Designing a minibinder against the methyltransferase RlmB

How can a small helical protein hold a surface that mixes oily side chains with charges of both signs? It must cover the nonpolar groups without burying charges that have no partner. That is the problem at this site on the 23S rRNA (guanosine(2251)-2'-O)-methyltransferase RlmB from Actinomycetota. All structures and outcomes here come from computation, and none has been measured.

Target sequence: MGRSSSGSLNTGARASKEHGLGGRQVEGRQAVRELLIAGTRRTSEIWIATELEGDDGVADIVALARSNRVPVQYVNGKRLDAQARTDAPQGVLAQAAEVPEIEFEALLRRQSGTPFYVAIDGVTDPGNLGAILRSCDGAGVDAVVLPRHRAVHVTPTVAKSAAGAIEHVPMSLVGGLPTALARLKEVDVWIVGLDDAADRDLFDLGDLADQGVCLVLGAEGEGLSRLVRERCDMVVAIPMLGRLSSLNVSAAAALATYEVARARRAEPAAPD

Starting binder: DRRAALRHALKQAYDDLTRRAKRFEERTGREIPVIVRAGLEAAVRVFRKARDGDATDDEVENARERLERLARYIGRLMR

Folding the sequences together gives this model.
Amino acid sequence: MGRSSSGSLNTGARASKEHGLGGRQVEGRQAVRELLIAGTRRTSEIWIATELEGDDGVADIVALARSNRVPVQYVNGKRLDAQARTDAPQGVLAQAAEVPEIEFEALLRRQSGTPFYVAIDGVTDPGNLGAILRSCDGAGVDAVVLPRHRAVHVTPTVAKSAAGAIEHVPMSLVGGLPTALARLKEVDVWIVGLDDAADRDLFDLGDLADQGVCLVLGAEGEGLSRLVRERCDMVVAIPMLGRLSSLNVSAAAALATYEVARARRAEPAAPD
Amino acid sequence: DRRAALRHALKQAYDDLTRRAKRFEERTGREIPVIVRAGLEAAVRVFRKARDGDATDDEVENARERLERLARYIGRLMR
């Protein structure tokens, strides 16, 4: 009987997970497919419900596991469901290495020509985080910057809603966004905050989209924190032409990231 | 007084950027970049806040630094 159920357990176990991005447990057929297809994180085991052994619906996952040399264990469906953290594991669950952090200083040295970053200030809903990451991947964001102590970790829910984006979008955990944003300014990255209260239109970025840019997304309802807003070079809002005053943050992220992507595509380079 | 010196430095940076913005428009025939216009507008708000005694030293210094960064930016665009 060596277990302790004190505040130490709650703090210790939760604290160690809070120091990294998480992402160790991946649930659901599509999320596990994406993990194995990407092949960027060591996967130590895959559980498949015994009821699905030989089922065509998971045959490709078994083939991917074999090609990645990942052991497959067939476990009772009730036991698999007990391990799951989401409502719909669909009889498939994987254990993988934690999603790697990119060091913030190394991120600054990582060049893509005209850097495109997203910083997330206060988003707490796992579904929103996953959807934001999906938009970041699609729009060509080079990295996402998250505060270590206020960001939602990559839970099974985040991984599922990200639809594979956690395998491709580099993520950097920082001690504080205001300091990280100041550092980005030192390397010629412009900080553009998204806030419903702003007077300036998101779609009025002009040629700024062709420069190094970091978009900053704030908490739903609260917007950007004061210190983060003070670090912004410009703050923009999405025009609301109907009766509602705001969009869900993941929808706002999609519009903002794709406005930058759209503007960059309008002047495609033609190197010879 | 230290706060008066900070406000003076902010005004100098504002006036310098304003001159560069005018020069840019005269030389190029184009409107100044949106980020420059946004920075000038934000500086006016900080300057007013500082005159009312409601701005921190950091807010004034940050506004000055942003204006100086914008002055360098617009200078690069004119080369």

The 79-residue binder faces the site with its second and third helices, and residues numbered above 79 belong to the target. Each variant is built from and compared with the template, the best design so far.

Q: What do Arg66→Phe and Arg76→Thr do on the third helix?

A: Predicted binding is reduced. Arg66 only grazes the target, whereas Phe66 rests against its Trp190 and Asp233. Thr76 gives up a faint contact with Asp188. Binder Val34 and Ala38 also lose the target's Met234, which may outweigh the new aromatic contact.

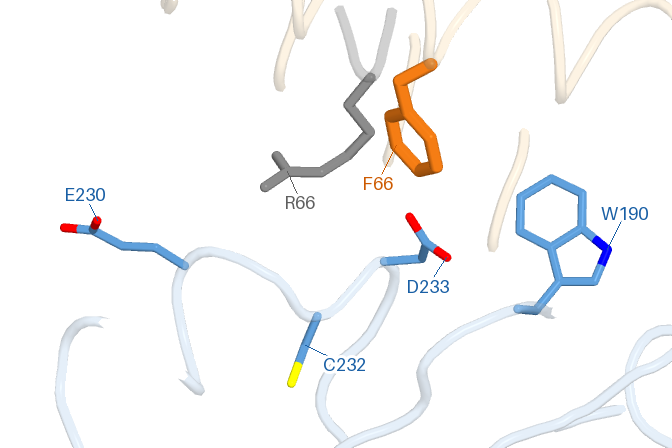
Arg66→Phe beside Trp190, Glu230, Cys232 and Asp233, with the old side chain gray, the new one orange and the target's residues blue. Here and below, any dashes link polar atoms that lie close in one sampled model; a bond that most other predictions lack is treated as absent in the text.

Q: How about Val34→Ala, Arg66→Ala, Tyr73→Leu and Arg76→Ile?

A: The variant underperforms in silico. Val34, on the second helix, lies against the target's Leu205 and Met234, and the shorter alanine reaches neither. Ala66 makes no lasting contact, Leu73 keeps Trp190 and adds Gln211, and Ile76 just brushes Gln211. Lost nonpolar cover at position 34 is one plausible cost.

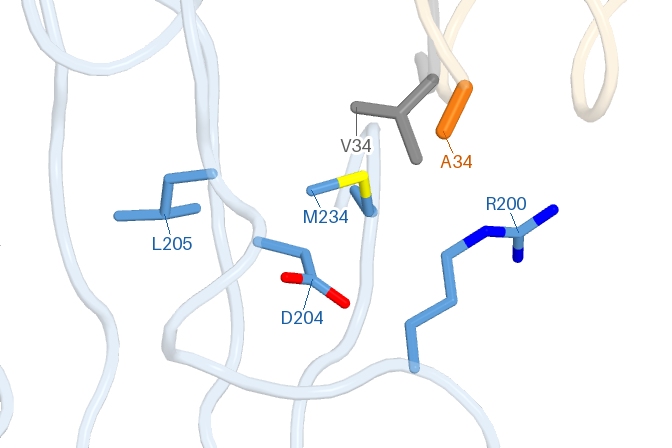
Val34→Ala near the target's Arg200, Asp204, Leu205 and Met234.

Q: What if Val34→Ala comes with Ile35→Leu, Arg66→Phe and Tyr73→Ile?

A: Predicted binding drops sharply, and the binder cannot be placed reliably. In the template, Ile35 nestles among the target's Trp190, Leu208, Asp233 and Met234, while Tyr73 also covers Trp190. Leucine is as oily as isoleucine but branches differently, so shape may matter, though no single substitution can be blamed.

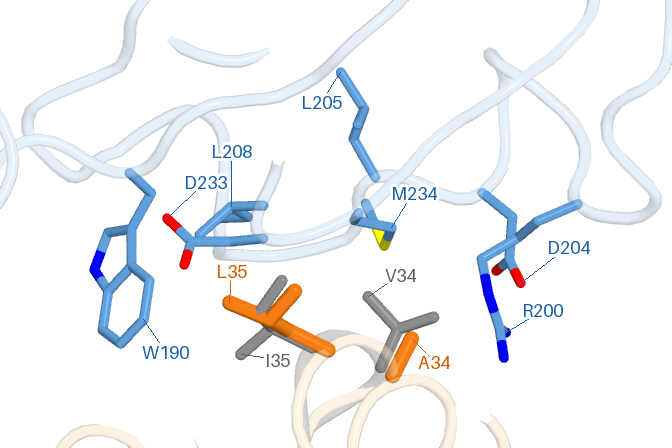
Ile35→Leu and Val34→Ala laid onto the template's pose, near the target's Trp190, Leu205, Leu208 and Met234.

Q: How does Val34→Tyr fare with Ile35→Val?

A: It underperforms by a wide margin in silico, with no dependable binding geometry. One substitution puts a large ring where valine meets the target's Leu205 and Met234, and the other shortens its neighbor. Together they probably spoil the fit to this nonpolar patch.

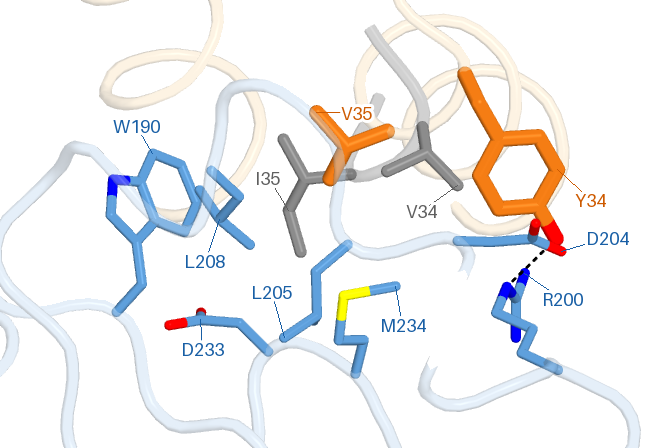
Val34→Tyr and Ile35→Val with the target's Trp190, Leu205, Leu208 and Met234.

Q: What follows from Arg30→Lys, in a binder loop, and Ile35→Lys?

A: Predicted binding falls. Lys30 loses a light touch on the target's Asp207. Lys35 leaves Trp190, Asp233 and Met234 and lies along Asp207, Leu208 and Gln211, as a charge seeking polar surroundings might. The binder shifts, Arg66 gains a salt bridge to Asp233, and Arg69 loses its hydrogen bond to the target's Val189 backbone.

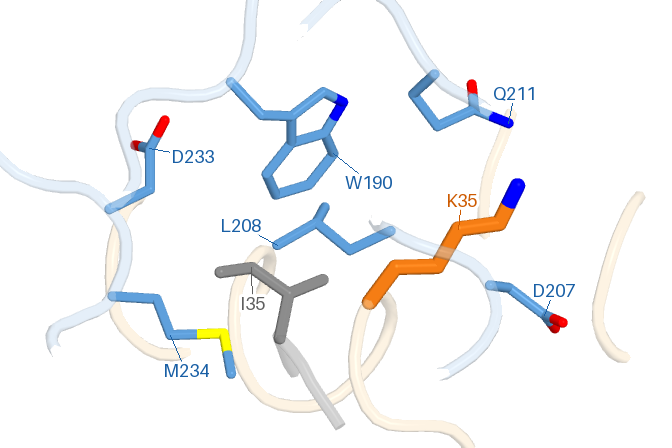
Ile35→Lys among the target's Trp190, Asp207, Leu208, Gln211 and Met234.

Q: And Ile35→Val together with Ala38→Asp?

A: This pair underperforms in silico. Val35 retains only the target's Leu208. On the same helix, Asp38 trades alanine's packing against Arg200 and Met234 for a salt bridge to Arg200. Binder Arg66, Arg72 and Tyr73 gain polar contacts too, but these apparently cannot replace the lost nonpolar ones.

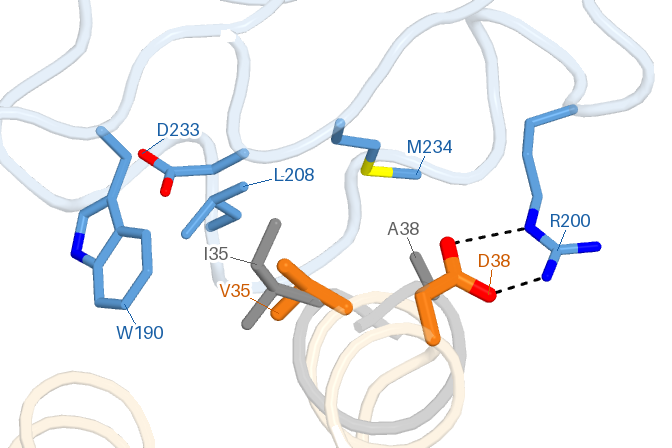
Ile35→Val and Ala38→Asp near the target's Trp190, Arg200, Leu208 and Met234.

Q: What happens with Asp58→Phe and Leu70→Gly, both on the third helix?

A: Predicted binding is improved, and this variant becomes the template. Asp58 has no stable partner, whereas Phe58 leans on the target's Arg231, whose long chain and flat charged tip suit an aromatic ring. Gly70 gives up most of leucine's contact with Trp190, perhaps letting the helix settle, and Arg66 now hydrogen bonds to the Asp233 backbone. Either substitution, or both, could be responsible.

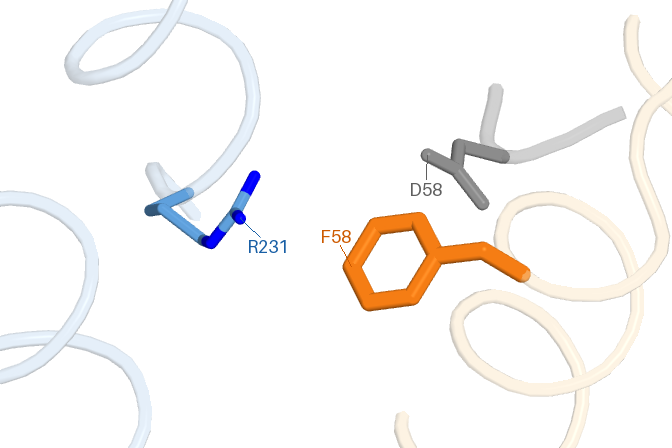
Asp58→Phe beside the target's Arg231.

Q: What is the effect of Val34→Leu with Glu41→Arg?

A: Predicted binding is greatly reduced, and no trustworthy complex emerges. The template's Val34 touches the target's Arg200 and Met234, and its backbone hydrogen bonds to Asp207. Glu41, further along the second helix, forms a salt bridge with Arg200. Reversing that charge invites repulsion, and leucine may fit poorly as well.

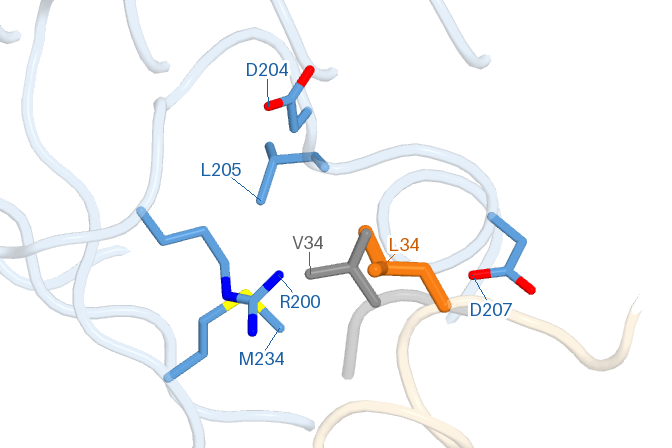
Val34→Leu near the target's Arg200, Leu205, Asp207 and Met234.

Q: What comes of Arg30→Lys, Glu31→Lys, Ala42→Asn and Arg66→Met?

A: The variant outperforms the template in silico, and all four substitutions carry forward. Lys30 and Lys31 in the loop and Asn42 on the second helix form no persistent target contacts. Met66 stays against the target's Asp233 but lacks arginine's backbone hydrogen bond, and binder Tyr73 loses one to Asp207. The contacts do not explain the gain.

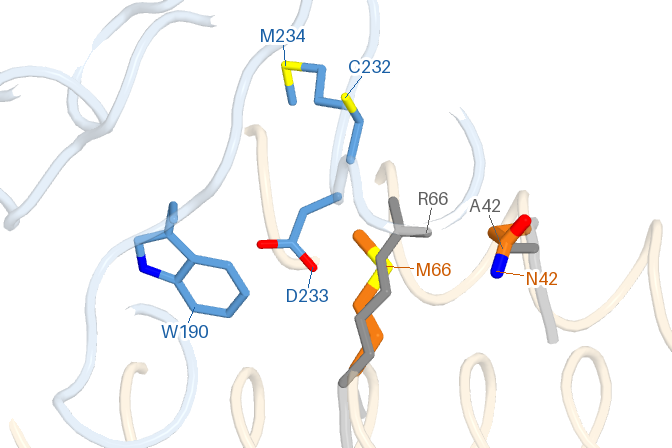
Arg66→Met and Ala42→Asn with the target's Trp190, Cys232, Asp233 and Met234.

Q: How do Arg37→Glu and Met66→Arg compare?

A: They reduce predicted binding. On the second helix, Glu37 turns a like-charge encounter with the target's Arg200 into a salt bridge. Arg66 hydrogen bonds to the backbone of Cys232 and Asp233, and Ile35 and Ala38 gain packing. Binder Arg76, however, loses its salt bridge to Asp188. A richer set of contacts does not guarantee a better prediction.

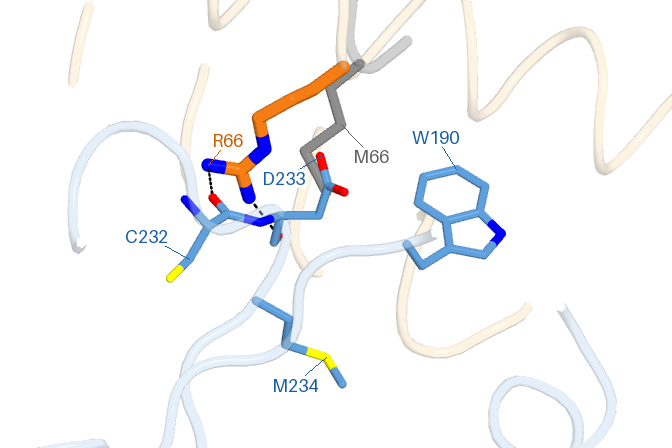
Met66→Arg near the target's Trp190, Cys232, Asp233 and Met234.

Q: Where do Val34→Tyr and Gly70→Leu lead?

A: To a large drop in predicted binding. Tyr34 keeps the target's Met234, reaches Asp204 and hydrogen bonds to Arg200, while Leu70 again presses on Trp190. Yet binder Ile35 loses Met234, suggesting that the added bulk props the surfaces apart.

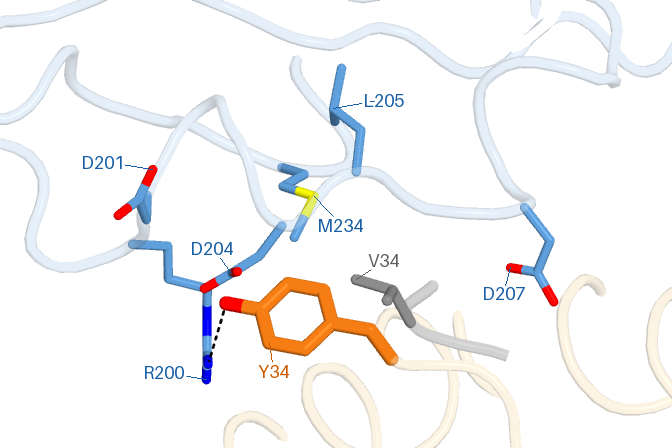
Val34→Tyr among the target's Arg200, Asp204, Leu205 and Met234.

Q: What about Ala38→Gly, Glu41→Leu, Asn62→Ile and Tyr73→Ser?

A: The variant badly underperforms in silico and docks differently. Leu41 cannot form the salt bridge to the target's Arg200, and Gly38 ends up skimming Gln211. On the third helix, Ile62 swaps a hydrogen bond to Lys185 for contact with Leu208 and Met234, and Ser73 leaves Gln211 to hydrogen bond with Asp188. The lost polar pairings may have helped orient the binder.

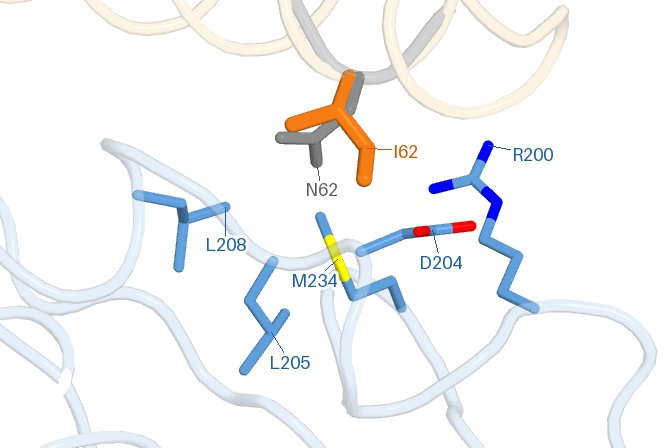
Asn62→Ile with the old binder laid onto the new pose, near the target's Arg200, Leu205, Leu208 and Met234.

Q: What do Pro33→Asn and Arg69→Tyr bring?

A: Much weaker predicted binding, with the binder's placement left uncertain. Pro33 scarcely meets the target's Asp207 but may stiffen its own loop. Arg69, on the third helix, lies along Lys185 and Trp190 and forms a salt bridge with Asp233. Tyrosine offers a flat surface but cannot supply that charge.

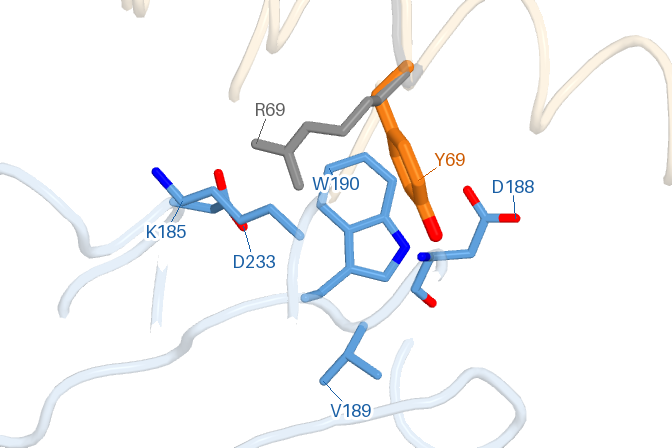
Arg69→Tyr laid onto the template's pose, near the target's Lys185, Trp190 and Asp233.

Q: How does a variant with Phe58→Asp, Asn62→Gln, Met66→Arg and Gly70→Leu perform?

A: It falls far below the template in silico. Asp58 replaces ring packing on the target's Arg231 with a salt bridge, Arg66 hydrogen bonds to the Cys232 backbone, and Leu70 regains Trp190. Gln62 loses the hydrogen bond to Lys185, and binder Arg76 parts from Asp188. Three substitutions restore starting residues, so the result fits their replacements being useful, though Gln62 clouds the comparison.

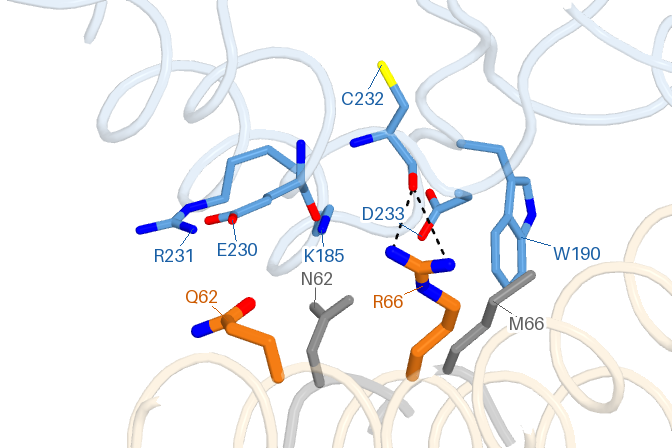
Met66→Arg and Asn62→Gln near the target's Lys185, Arg231, Cys232 and Asp233.

Q: What results from Ile35→Thr, Phe58→Trp, Arg69→Lys and Arg76→Ser?

A: Predicted binding is severely reduced, and the modelled complex is unreliable. Threonine brings a hydroxyl to the target's Trp190, Leu208 and Met234, and tryptophan enlarges the ring that faced Arg231. Lysine keeps the charge at 69 without arginine's flat tip, and serine cannot keep the salt bridge to Asp188. Any of these could contribute.

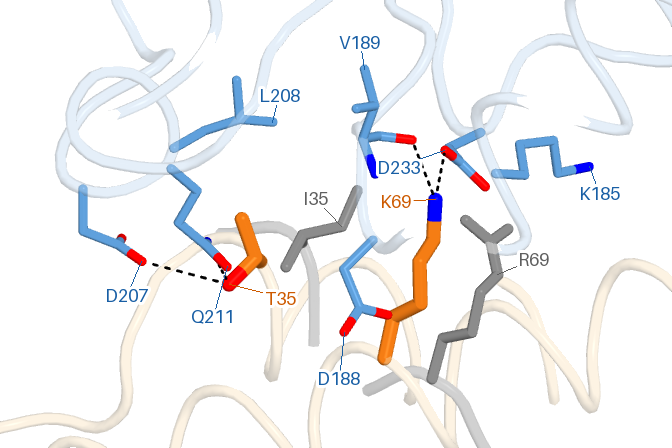
Arg69→Lys and Ile35→Thr near the target's Lys185, Asp188, Leu208 and Asp233.

Q: And if Arg69→Lys accompanies Pro33→Leu, Val34→Ile and Arg76→Leu?

A: The variant underperforms heavily in silico, without a credible docking arrangement. Leu33 makes the loop more flexible, Ile34 adds bulk where valine meets the target's Met234, and Leu76 removes Asp188's charged partner. A positive charge at 69 is not enough to preserve the complex amid these changes.

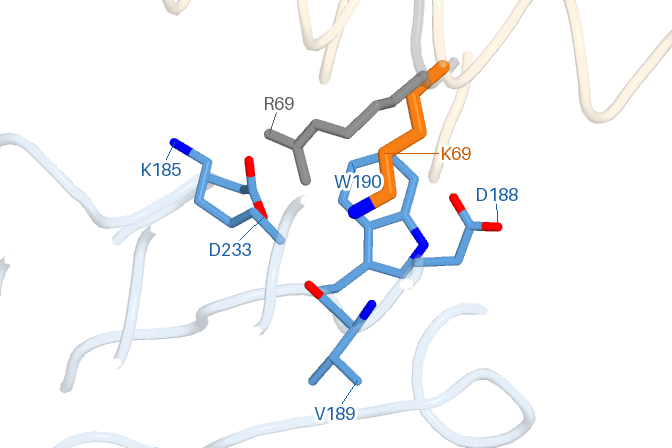
Arg69→Lys beside the target's Lys185, Asp188, Trp190 and Asp233.

Q: What do Pro33→Tyr and Met66→Tyr achieve?

A: Predicted binding is markedly reduced. Tyr33 makes fuller contact with the target's Asp207 than proline does, Tyr66 adds Trp190 to Asp233, and binder Val34 gains Leu205. These gains do not account for the decline, which might reflect a looser loop or the cost of covering acidic groups with rings.

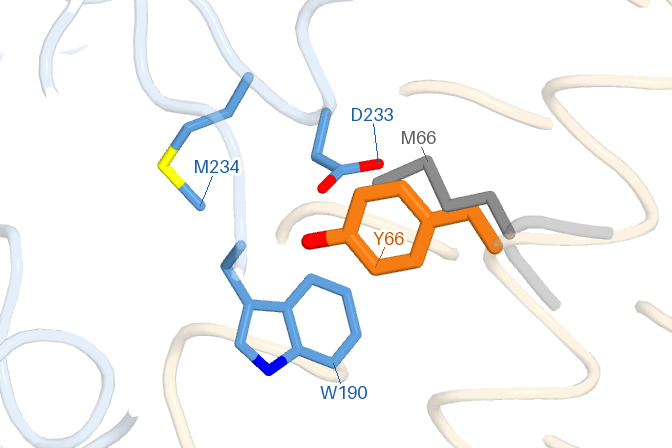
Met66→Tyr near the target's Trp190, Asp233 and Met234.

The best design overall carries Arg30→Lys, Glu31→Lys, Ala42→Asn, Asp58→Phe, Arg66→Met and Leu70→Gly. It far outperforms the starting binder in silico, and its interface is predicted with confidence.

Final binder: DRRAALRHALKQAYDDLTRRAKRFEERTGKKIPVIVRAGLENAVRVFRKARDGDATDFEVENAREMLERGARYIGRLMR

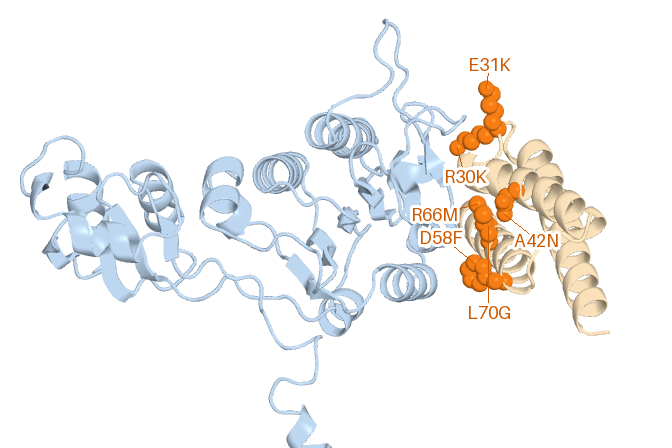
The final complex, with the target pale blue, the binder pale orange and side chains that differ from the start as orange spheres.

What does this target want from a binder? Every variant changes several residues, so preferences at single positions are inferences. The predictions favor compact, branched nonpolar side chains on the second helix: Val34 against the target's Met234, and Ile35 against Trp190, Leu208 and Met234. On the third helix they favor Arg69 lying across Trp190 and pairing with Asp233, an aromatic Phe58 on Arg231, a flexible, uncharged Met66 by Asp233, and a minimal Gly70. Around these, binder Glu41 pairs with Arg200, Asn62 with Lys185 and Arg76 with Asp188, while Tyr73 rests on Gln211.

The predictions argue against resizing or adding polarity at 34 and 35, replacing Pro33 or Arg69, removing the acid at 41, and placing rings at 66. They favor preserving this close fit over adding salt bridges at its expense.